# Fitting a minibinder to the protease Prp

A phenylalanine juts from a helix of the target, offering its broad aromatic ring to a binding partner. What should a binder place around it? The target is the ribosomal processing cysteine protease Prp from a Spirochaetales bacterium, and the binder is a helical minibinder of 84 residues.

Target sequence: MQGYRVIRVRASLAGNGCLQALEATGHAFRVASGYSPVCAAVTAFLRTAGELLGAEKELEVRVSAPEEGSFAMRVGEVPSHRVCRIQGITDFLLFGIQRLAEDAPEEVSFIFKEGE

Starting binder sequence: MSEYYEVLDEAVERAIERVREMVAEDGVEMSEEELEAIEAELAEAFRRTFEAHARIRERAGLPPGEEAFREFLRLEGVDPASLN

A model of the two together, with the target as the first chain:
Amino acid sequence: MQGYRVIRVRASLAGNGCLQALEATGHAFRVASGYSPVCAAVTAFLRTAGELLGAEKELEVRVSAPEEGSFAMRVGEVPSHRVCRIQGITDFLLFGIQRLAEDAPEEVSFIFKEGE
Amino acid sequence: MSEYYEVLDEAVERAIERVREMVAEDGVEMSEEELEAIEAELAEAFRRTFEAHARIRERAGLPPGEEAFREFLRLEGVDPASLN
């Protein structure tokens, strides 16, 4: 724990299984005691998902990183013909983060928000 | 569902590539051994992601992705019957 922050990820899905919102904190890439492979992994998952979602021209995606180690993303309505692709991006991101939280619970906390 | 799996594969490959980009952008000096360890951790995280798949979908009220999991294993050359 010395030199590492607990990375907190909160996510919510629309009824069709597409990502609706995600917030992550504590994932500063560089920590005082050196590099964190888990933080690098979380950051890579977040940036990759943001890039893929942002490349969807029919989808409105808002991404913000108001300070180092903070990330927020909100996804607008997904057209029906794009749902399968957005579900895949969603599952890539959430499954990746969930696995990291199971493997390194002292470094990653994942909270799935329902019904918001 | 083929578009679903295509983007999953695309995302995993891109995420592994992005680690090296992030190290370069941050100006962090990292040995090749350290970079390989991070890349291996990413690959392992993905390899196990489908174990959590049904739990996430269940919480959202969505059908489990068992069929998606079996098709993923077929694409990886694993016989789904051998997992039982």

That ring is target Phe95, which meets the binder's second helix, while nearby target Phe92 meets the first. All structures and effects on binding here are computed predictions, with nothing measured. Each trial alters the baseline, meaning the best design so far.

## Tyr4 to Val

Is changing binder Tyr4 to Val enhancing, neutral or detrimental for affinity? Detrimental, the prediction says. In the first helix, Tyr4 lies against target Gln87, Gly88 and Asp91 and hydrogen bonds to the aspartate. Valine lacks both the reach and the hydroxyl, which may explain why the variant cannot be placed reliably on the target. Tyr4 stays.

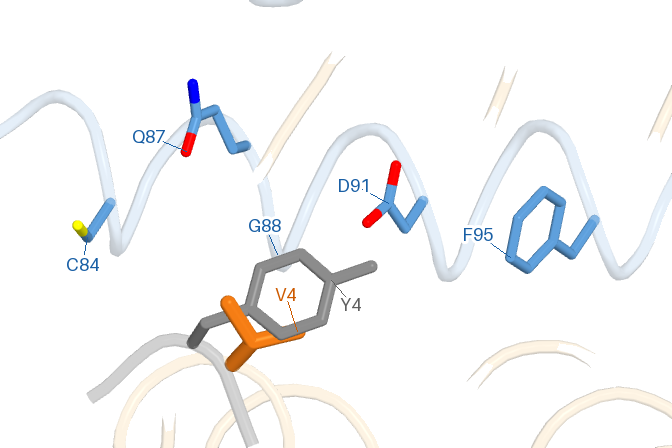
Binder Tyr4 to Val, with the old side chain gray, the new one orange, and target residues including Gln87, Gly88 and Asp91 blue. Here and below, any dashes link polar atoms that lie close in one sampled model; the text goes by what most predictions agree on, which may be fewer bonds.

## Arg48 to Thr

Can we change binder Arg48 to Thr without worrying about losing binding? Yes, binding is expected to hold steady. Neither side chain makes a lasting target contact from this spot in the second helix. The binder shifts and its Phe72 meets target Phe95, but with no clear benefit, so the baseline stands.

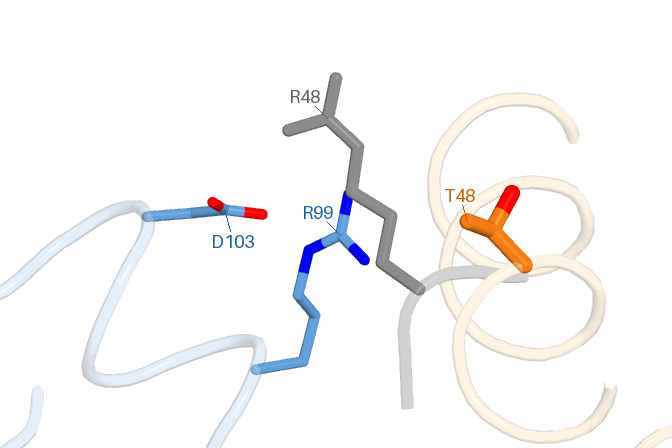
Binder Arg48 to Thr, shown with target Arg99 and Asp103.

## Ala15 to Gly and Ile56 to Gln

Would changing binder Ala15 to Gly and Ile56 to Gln tighten or loosen the grip? Loosen it, by prediction. Ala15 nestles against target Thr48 and Phe92, whereas Ile56 has no consistent partner. The variant finds no dependable binding position. Glycine removes a methyl group and may weaken the first helix, though the glutamine could share the blame. Both are dropped.

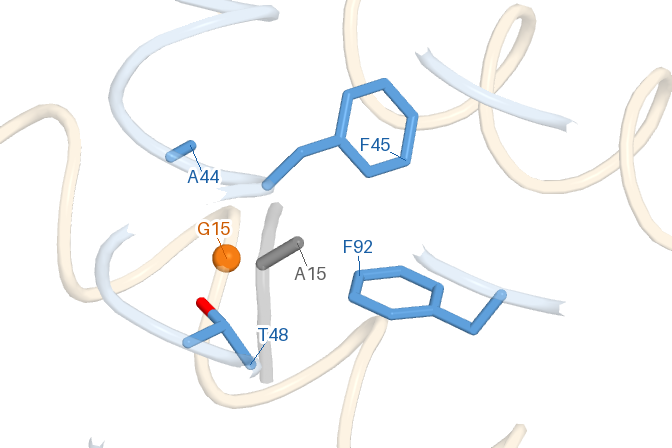
Binder Ala15 to Gly, shown with target Thr48 and Phe92.

## Glu3 to Ala, Leu8 to Pro and Ala52 to Leu

Would changing binder Glu3 to Ala, Leu8 to Pro and Ala52 to Leu hurt how it sticks? Yes, it is predicted to hurt. Glu3 pairs with target Arg82 and touches Arg85, Leu8 covers target Gly88 and Phe92, and Ala52 makes no stable contact. The variant's placement is uncertain. A proline disrupting the first helix is a plausible but unproven cause, and none of the changes is kept.

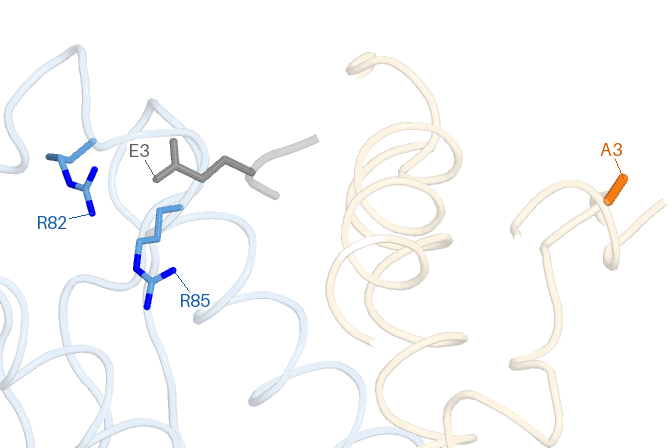
Binder Glu3 to Ala, with the variant laid onto the earlier design's pose beside target Arg82 and Arg85.

## Thr49 to Val and His53 to Ile

Would changing binder Thr49 to Val and His53 to Ile help or hurt the interaction? Help, as modelled. Both second-helix positions remain against target Phe95 as the binder shifts, although position 49 lets go of target Arg99. Nonpolar side chains probably suit the aromatic ring better, but neither change is tested alone. Both enter the baseline.

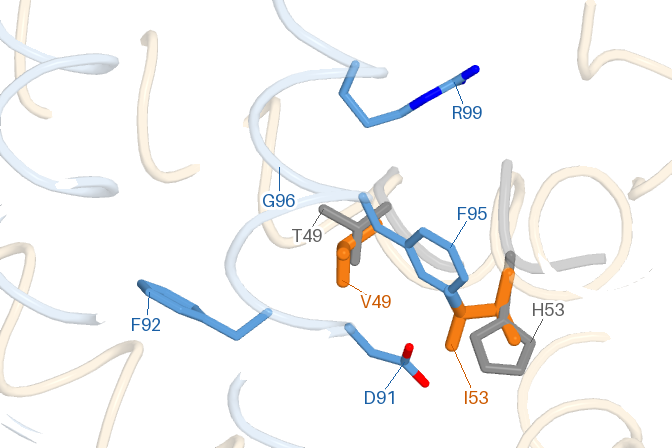
Binder Thr49 to Val and His53 to Ile, shown with target Phe92, Phe95 and Arg99.

## Leu8 to Val, Leu42 to Phe and Glu44 to Val

Would a binder with Leu8 to Val, Leu42 to Phe and Glu44 to Val be preferred? No, the baseline is predicted to bind better, and it stays. The shorter Val8 keeps target Gly88 but loses Phe92. Leu42 rests on target Ala41 and Phe45, where the bulkier phenylalanine fails to settle. Position 44 has no regular partner either way, and binder Ile38 leaves target Pro37. Lost hydrophobic packing is the likely cost.

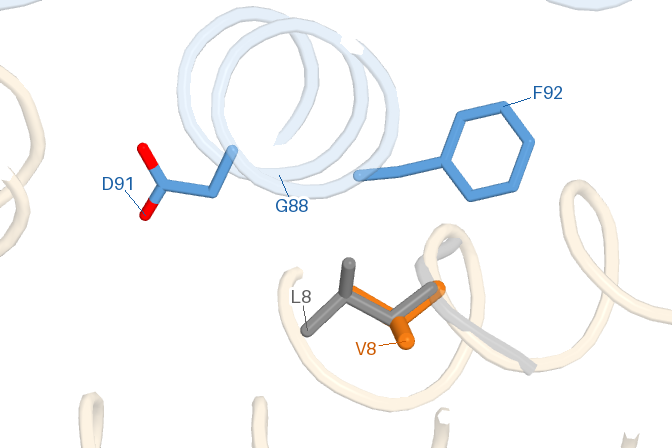
Binder Leu8 to Val, shown with target Gly88 and Phe92.

## Arg18 to Val

How would you class binder Arg18 to Val: enhancing, neutral or detrimental? Enhancing, for predicted affinity. This first-helix arginine forms a salt bridge with target Glu51 but also lies against target Arg47, another positive charge. Valine gives up the bridge and fits against target Ala44 and Arg47, perhaps relieving repulsion. Elsewhere, binder Ala52 gains target Phe95, binder Ala15 loses target Phe92, and binder Glu21 nears the like-charged target Glu51. Val18 is carried forward.

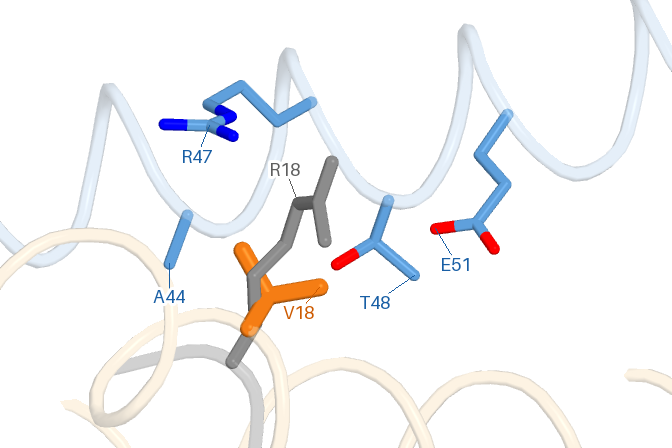
Binder Arg18 to Val, shown with target Ala44, Arg47 and Glu51.

## Ala45 to Ile, Glu67 to Ser and Phe72 to Tyr

Could we order a binder with Ala45 to Ile, Glu67 to Ser and Phe72 to Tyr without fear of losing binding? Yes, predicted binding improves greatly. In the third helix, Phe72 only grazes target Phe95, Gln98 and Arg99. Tyrosine settles against them and reaches target Glu102, adding a hydrogen bond of the kind its hydroxyl allows.

Ile45 keeps target Phe45 but loses Leu100, while Ser67 brushes target Leu13, Gly17 and Asp91 from a loop position that had no firm contact. Binder Val12 and Ala15 also pick up target Phe92, though some packing is lost elsewhere. The tyrosine is a tempting explanation, but the gain belongs to the set, and all three join the baseline.

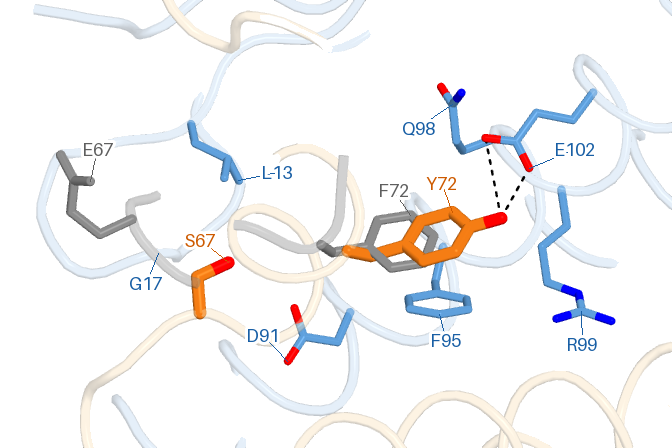
Binder Phe72 to Tyr and Glu67 to Ser, shown with target Leu13, Asp91, Phe95, Gln98 and Glu102.

## Ala11 to Asn

Does changing binder Ala11 to Asn tighten or loosen the hold? Likely neither, by the computation. Both side chains touch target Phe92 from the first helix, so there seems to be room for a small amide. Binder Ala52 gains target Arg99 while binder Leu8 loses target Phe92. The baseline is unchanged.

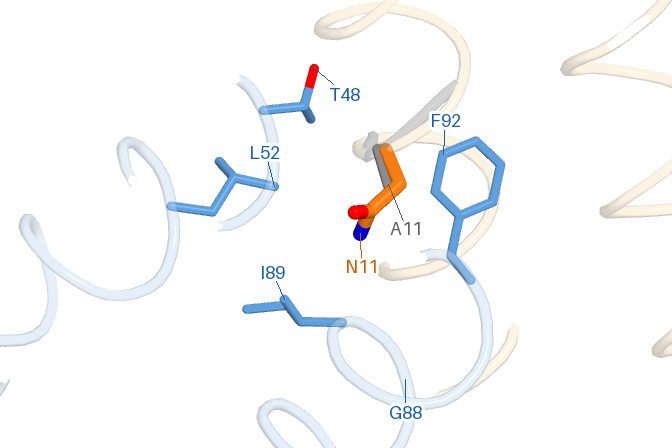
Binder Ala11 to Asn, shown with target Leu52, Ile89 and Phe92.

## Ala11 to Asn, Val49 to Thr and Ile56 to Val

Would Ala11 to Asn, Val49 to Thr and Ile56 to Val together hurt how the binder sticks? No, they are predicted to help. Position 11 stays on target Phe92 and position 56 on target Phe95. Thr49, similar in shape to valine, keeps target Phe45, Phe92 and Phe95 but loses Gly96.

Nearby, binder Ile45, Ala52 and Ile53 gain target Ala41, Arg99 and Phe92 respectively, although binder Leu8 leaves Phe92 and binder Ala68 loses a backbone hydrogen bond to target Asp91. Since Asn11 alone is neutral, the benefit may come from a better-seated second helix or from the combination. All three are kept.

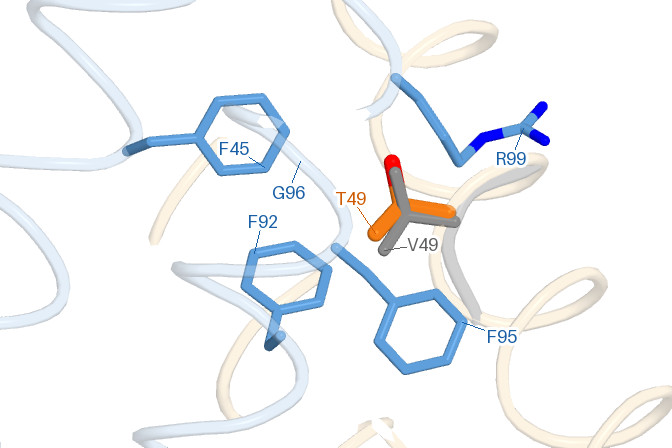
Binder Val49 to Thr, shown with target Phe45, Phe92 and Phe95.

## Ile53 to His, Val56 to Ile and Tyr72 to Phe

Do binder Ile53 to His, Val56 to Ile and Tyr72 to Phe help or hurt? They hurt predicted binding badly. His53 hydrogen bonds to target Asp91 and keeps Phe95, but abandons Phe92. Position 56 slips off target Phe95. Phe72 retains target Phe95 and Gln98 but loses Arg99 and Glu102, hydrogen bond included. Binder Asp26 and Leu42 shed contacts too, so the damage appears widespread. The baseline stands.

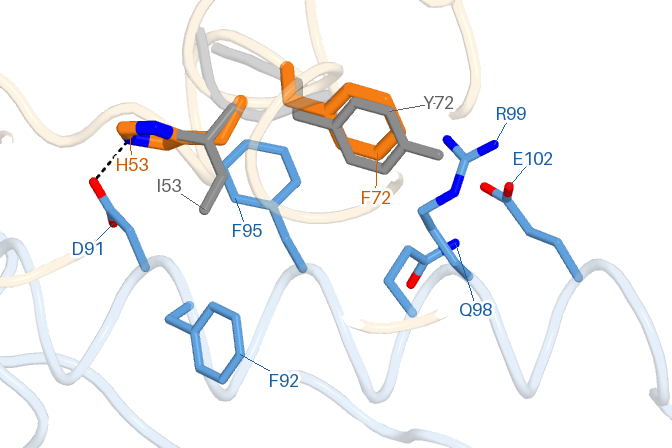
Binder Tyr72 to Phe and Ile53 to His, shown with target Asp91, Phe92, Phe95 and Glu102.

## Glu10 to Lys

Is a binder with Glu10 to Lys preferable to the baseline? No, neither is predicted to bind better. Lysine forfeits this first-helix glutamate's salt bridge to target Arg85 and finds no lasting partner. However, binder Glu3 takes over the bridge, which may offset the loss. Glu10 stays.

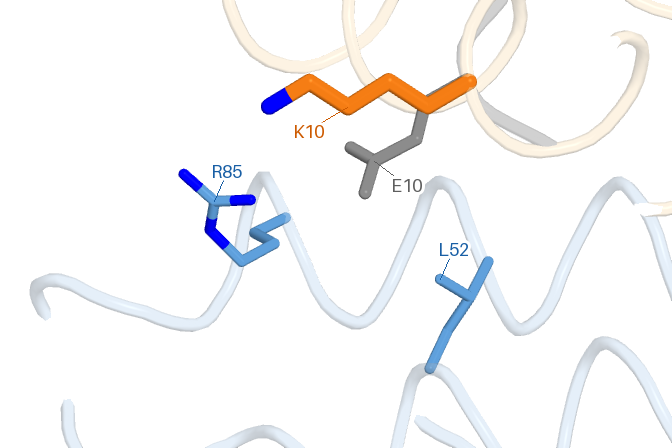
Binder Glu10 to Lys, shown with target Leu52 and Arg85.

## Phe69 to Ser

Is binder Phe69 to Ser enhancing, neutral or detrimental? Neutral, for computed affinity. From the third helix, Phe69 touches target Leu94, Phe95, Gln98, Phe110 and Phe112, of which serine keeps only Leu94. Serine also preserves the backbone hydrogen bond to target Asp91 and adds one from its side chain. That may compensate, though the contacts do not fully explain the tolerance. The baseline keeps Phe69.

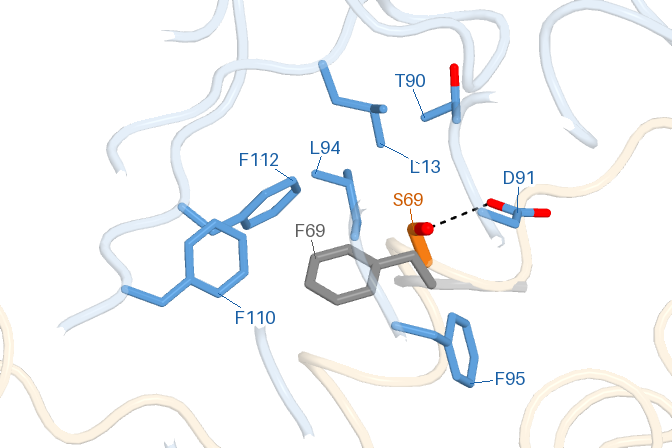
Binder Phe69 to Ser, shown with target Asp91, Leu94, Phe110 and Phe112.

## Val7 to Leu

Can we change binder Val7 to Leu without risking binding? No, binding is expected to drop. Val7 fits against target Arg85, Gly88 and Ile89, whereas leucine touches only Arg85. One turn away, binder Tyr4 loses its packing against target Gln87 and Asp91. The longer side chain probably fits poorly where the helices approach closely, and Val7 is retained.

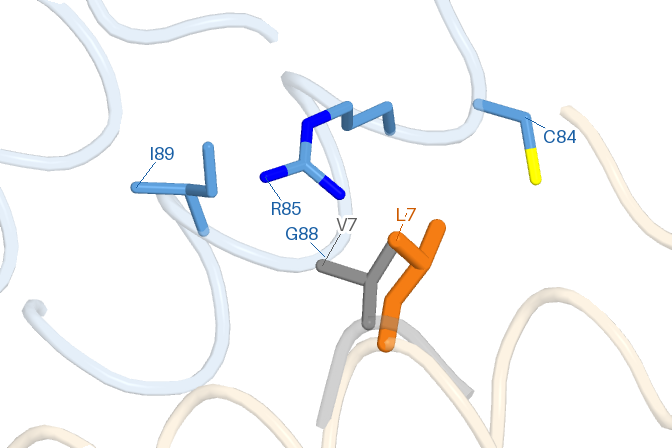
Binder Val7 to Leu, shown with target Arg85, Gly88 and Ile89.

## Tyr4 to His and Ala68 to Trp

Would binder Tyr4 to His and Ala68 to Trp tighten or loosen the grip? Loosen it, as modelled. His4 keeps target Gln87 and the hydrogen bond to Asp91, but no longer packs against Gly88 or Asp91. Ala68 touches target Phe95, whereas tryptophan leans on target Asp91. Its bulk may disturb the third helix, since binder Phe69 and Arg70 lose hydrogen bonds. Either change could be responsible, and neither is kept.

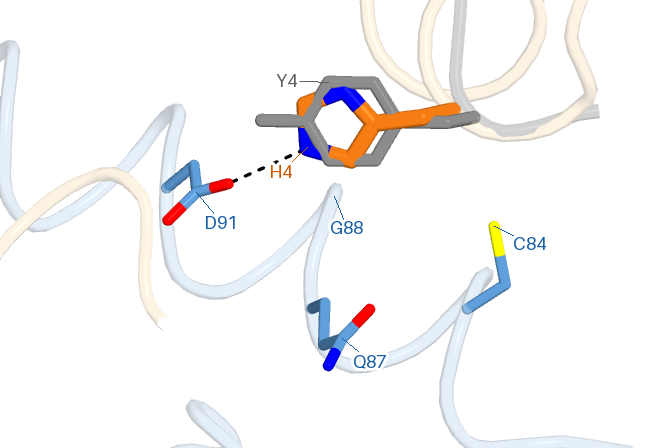
Binder Tyr4 to His, shown with target Gln87, Gly88 and Asp91.

## Arg70 to Trp

Would changing Arg70 to Trp hurt how the binder sticks? Yes, it is predicted to hurt. Arg70 forms a salt bridge with target Glu114 and hydrogen bonds to the backbone of target Ala14 and Gly15. Tryptophan lies against target Phe112 and Glu114 but makes none of those bonds, and binder Phe69 loses its backbone bond to target Asp91. Packing seems a poor substitute for this polar network, so Arg70 remains.

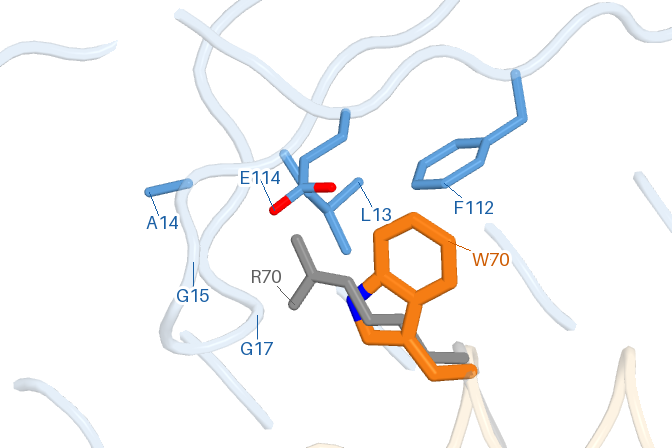
Binder Arg70 to Trp, shown with target Ala14, Gly15, Phe112 and Glu114.

## What this target wants from a binder

The best design comes from the tenth trial and is predicted to bind far better than the start. It carries Ala11 to Asn, Arg18 to Val, Ala45 to Ile, His53 to Ile, Ile56 to Val, Glu67 to Ser and Phe72 to Tyr.

Final binder sequence: MSEYYEVLDENVERAIEVVREMVAEDGVEMSEEELEAIEAELAEIFRRTFEAIARVRERAGLPPGESAFREYLRLEGVDPASLN

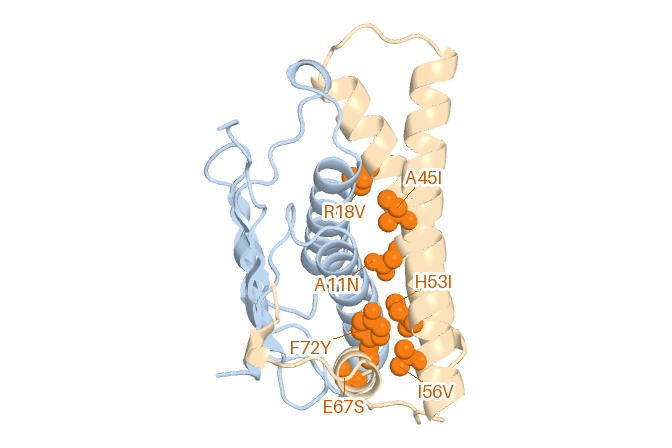
The whole final complex, with the target pale blue, the binder pale orange and side chains that differ from the start as orange spheres.

The predictions favor a largely nonpolar cover over target Phe45, Phe92 and Phe95, supplied by binder Ile45, Phe46, Ile53 and Val56, with threonine or valine at 49. Along the first helix they favor compact side chains, particularly valine at 7 opposite target Gly88 and valine at 18 beside target Arg47.

Around that core, they favor side chains that both pack and hydrogen bond: binder Tyr4 with target Asp91, binder Arg70 with target Glu114 and the nearby loop backbone, and binder Tyr72 with target Glu102. Support for Tyr72 and the second-helix choices comes from contacts and grouped changes only. Binder positions 10, 11, 48 and 69 each tolerate the substitution tried.

The predictions disfavor valine at binder position 4, leucine at 7 and tryptophan at 70. Less certainly, because these changes come in groups, they discourage proline or glycine within the first helix, large rings at 42 or 68, and histidine at 53.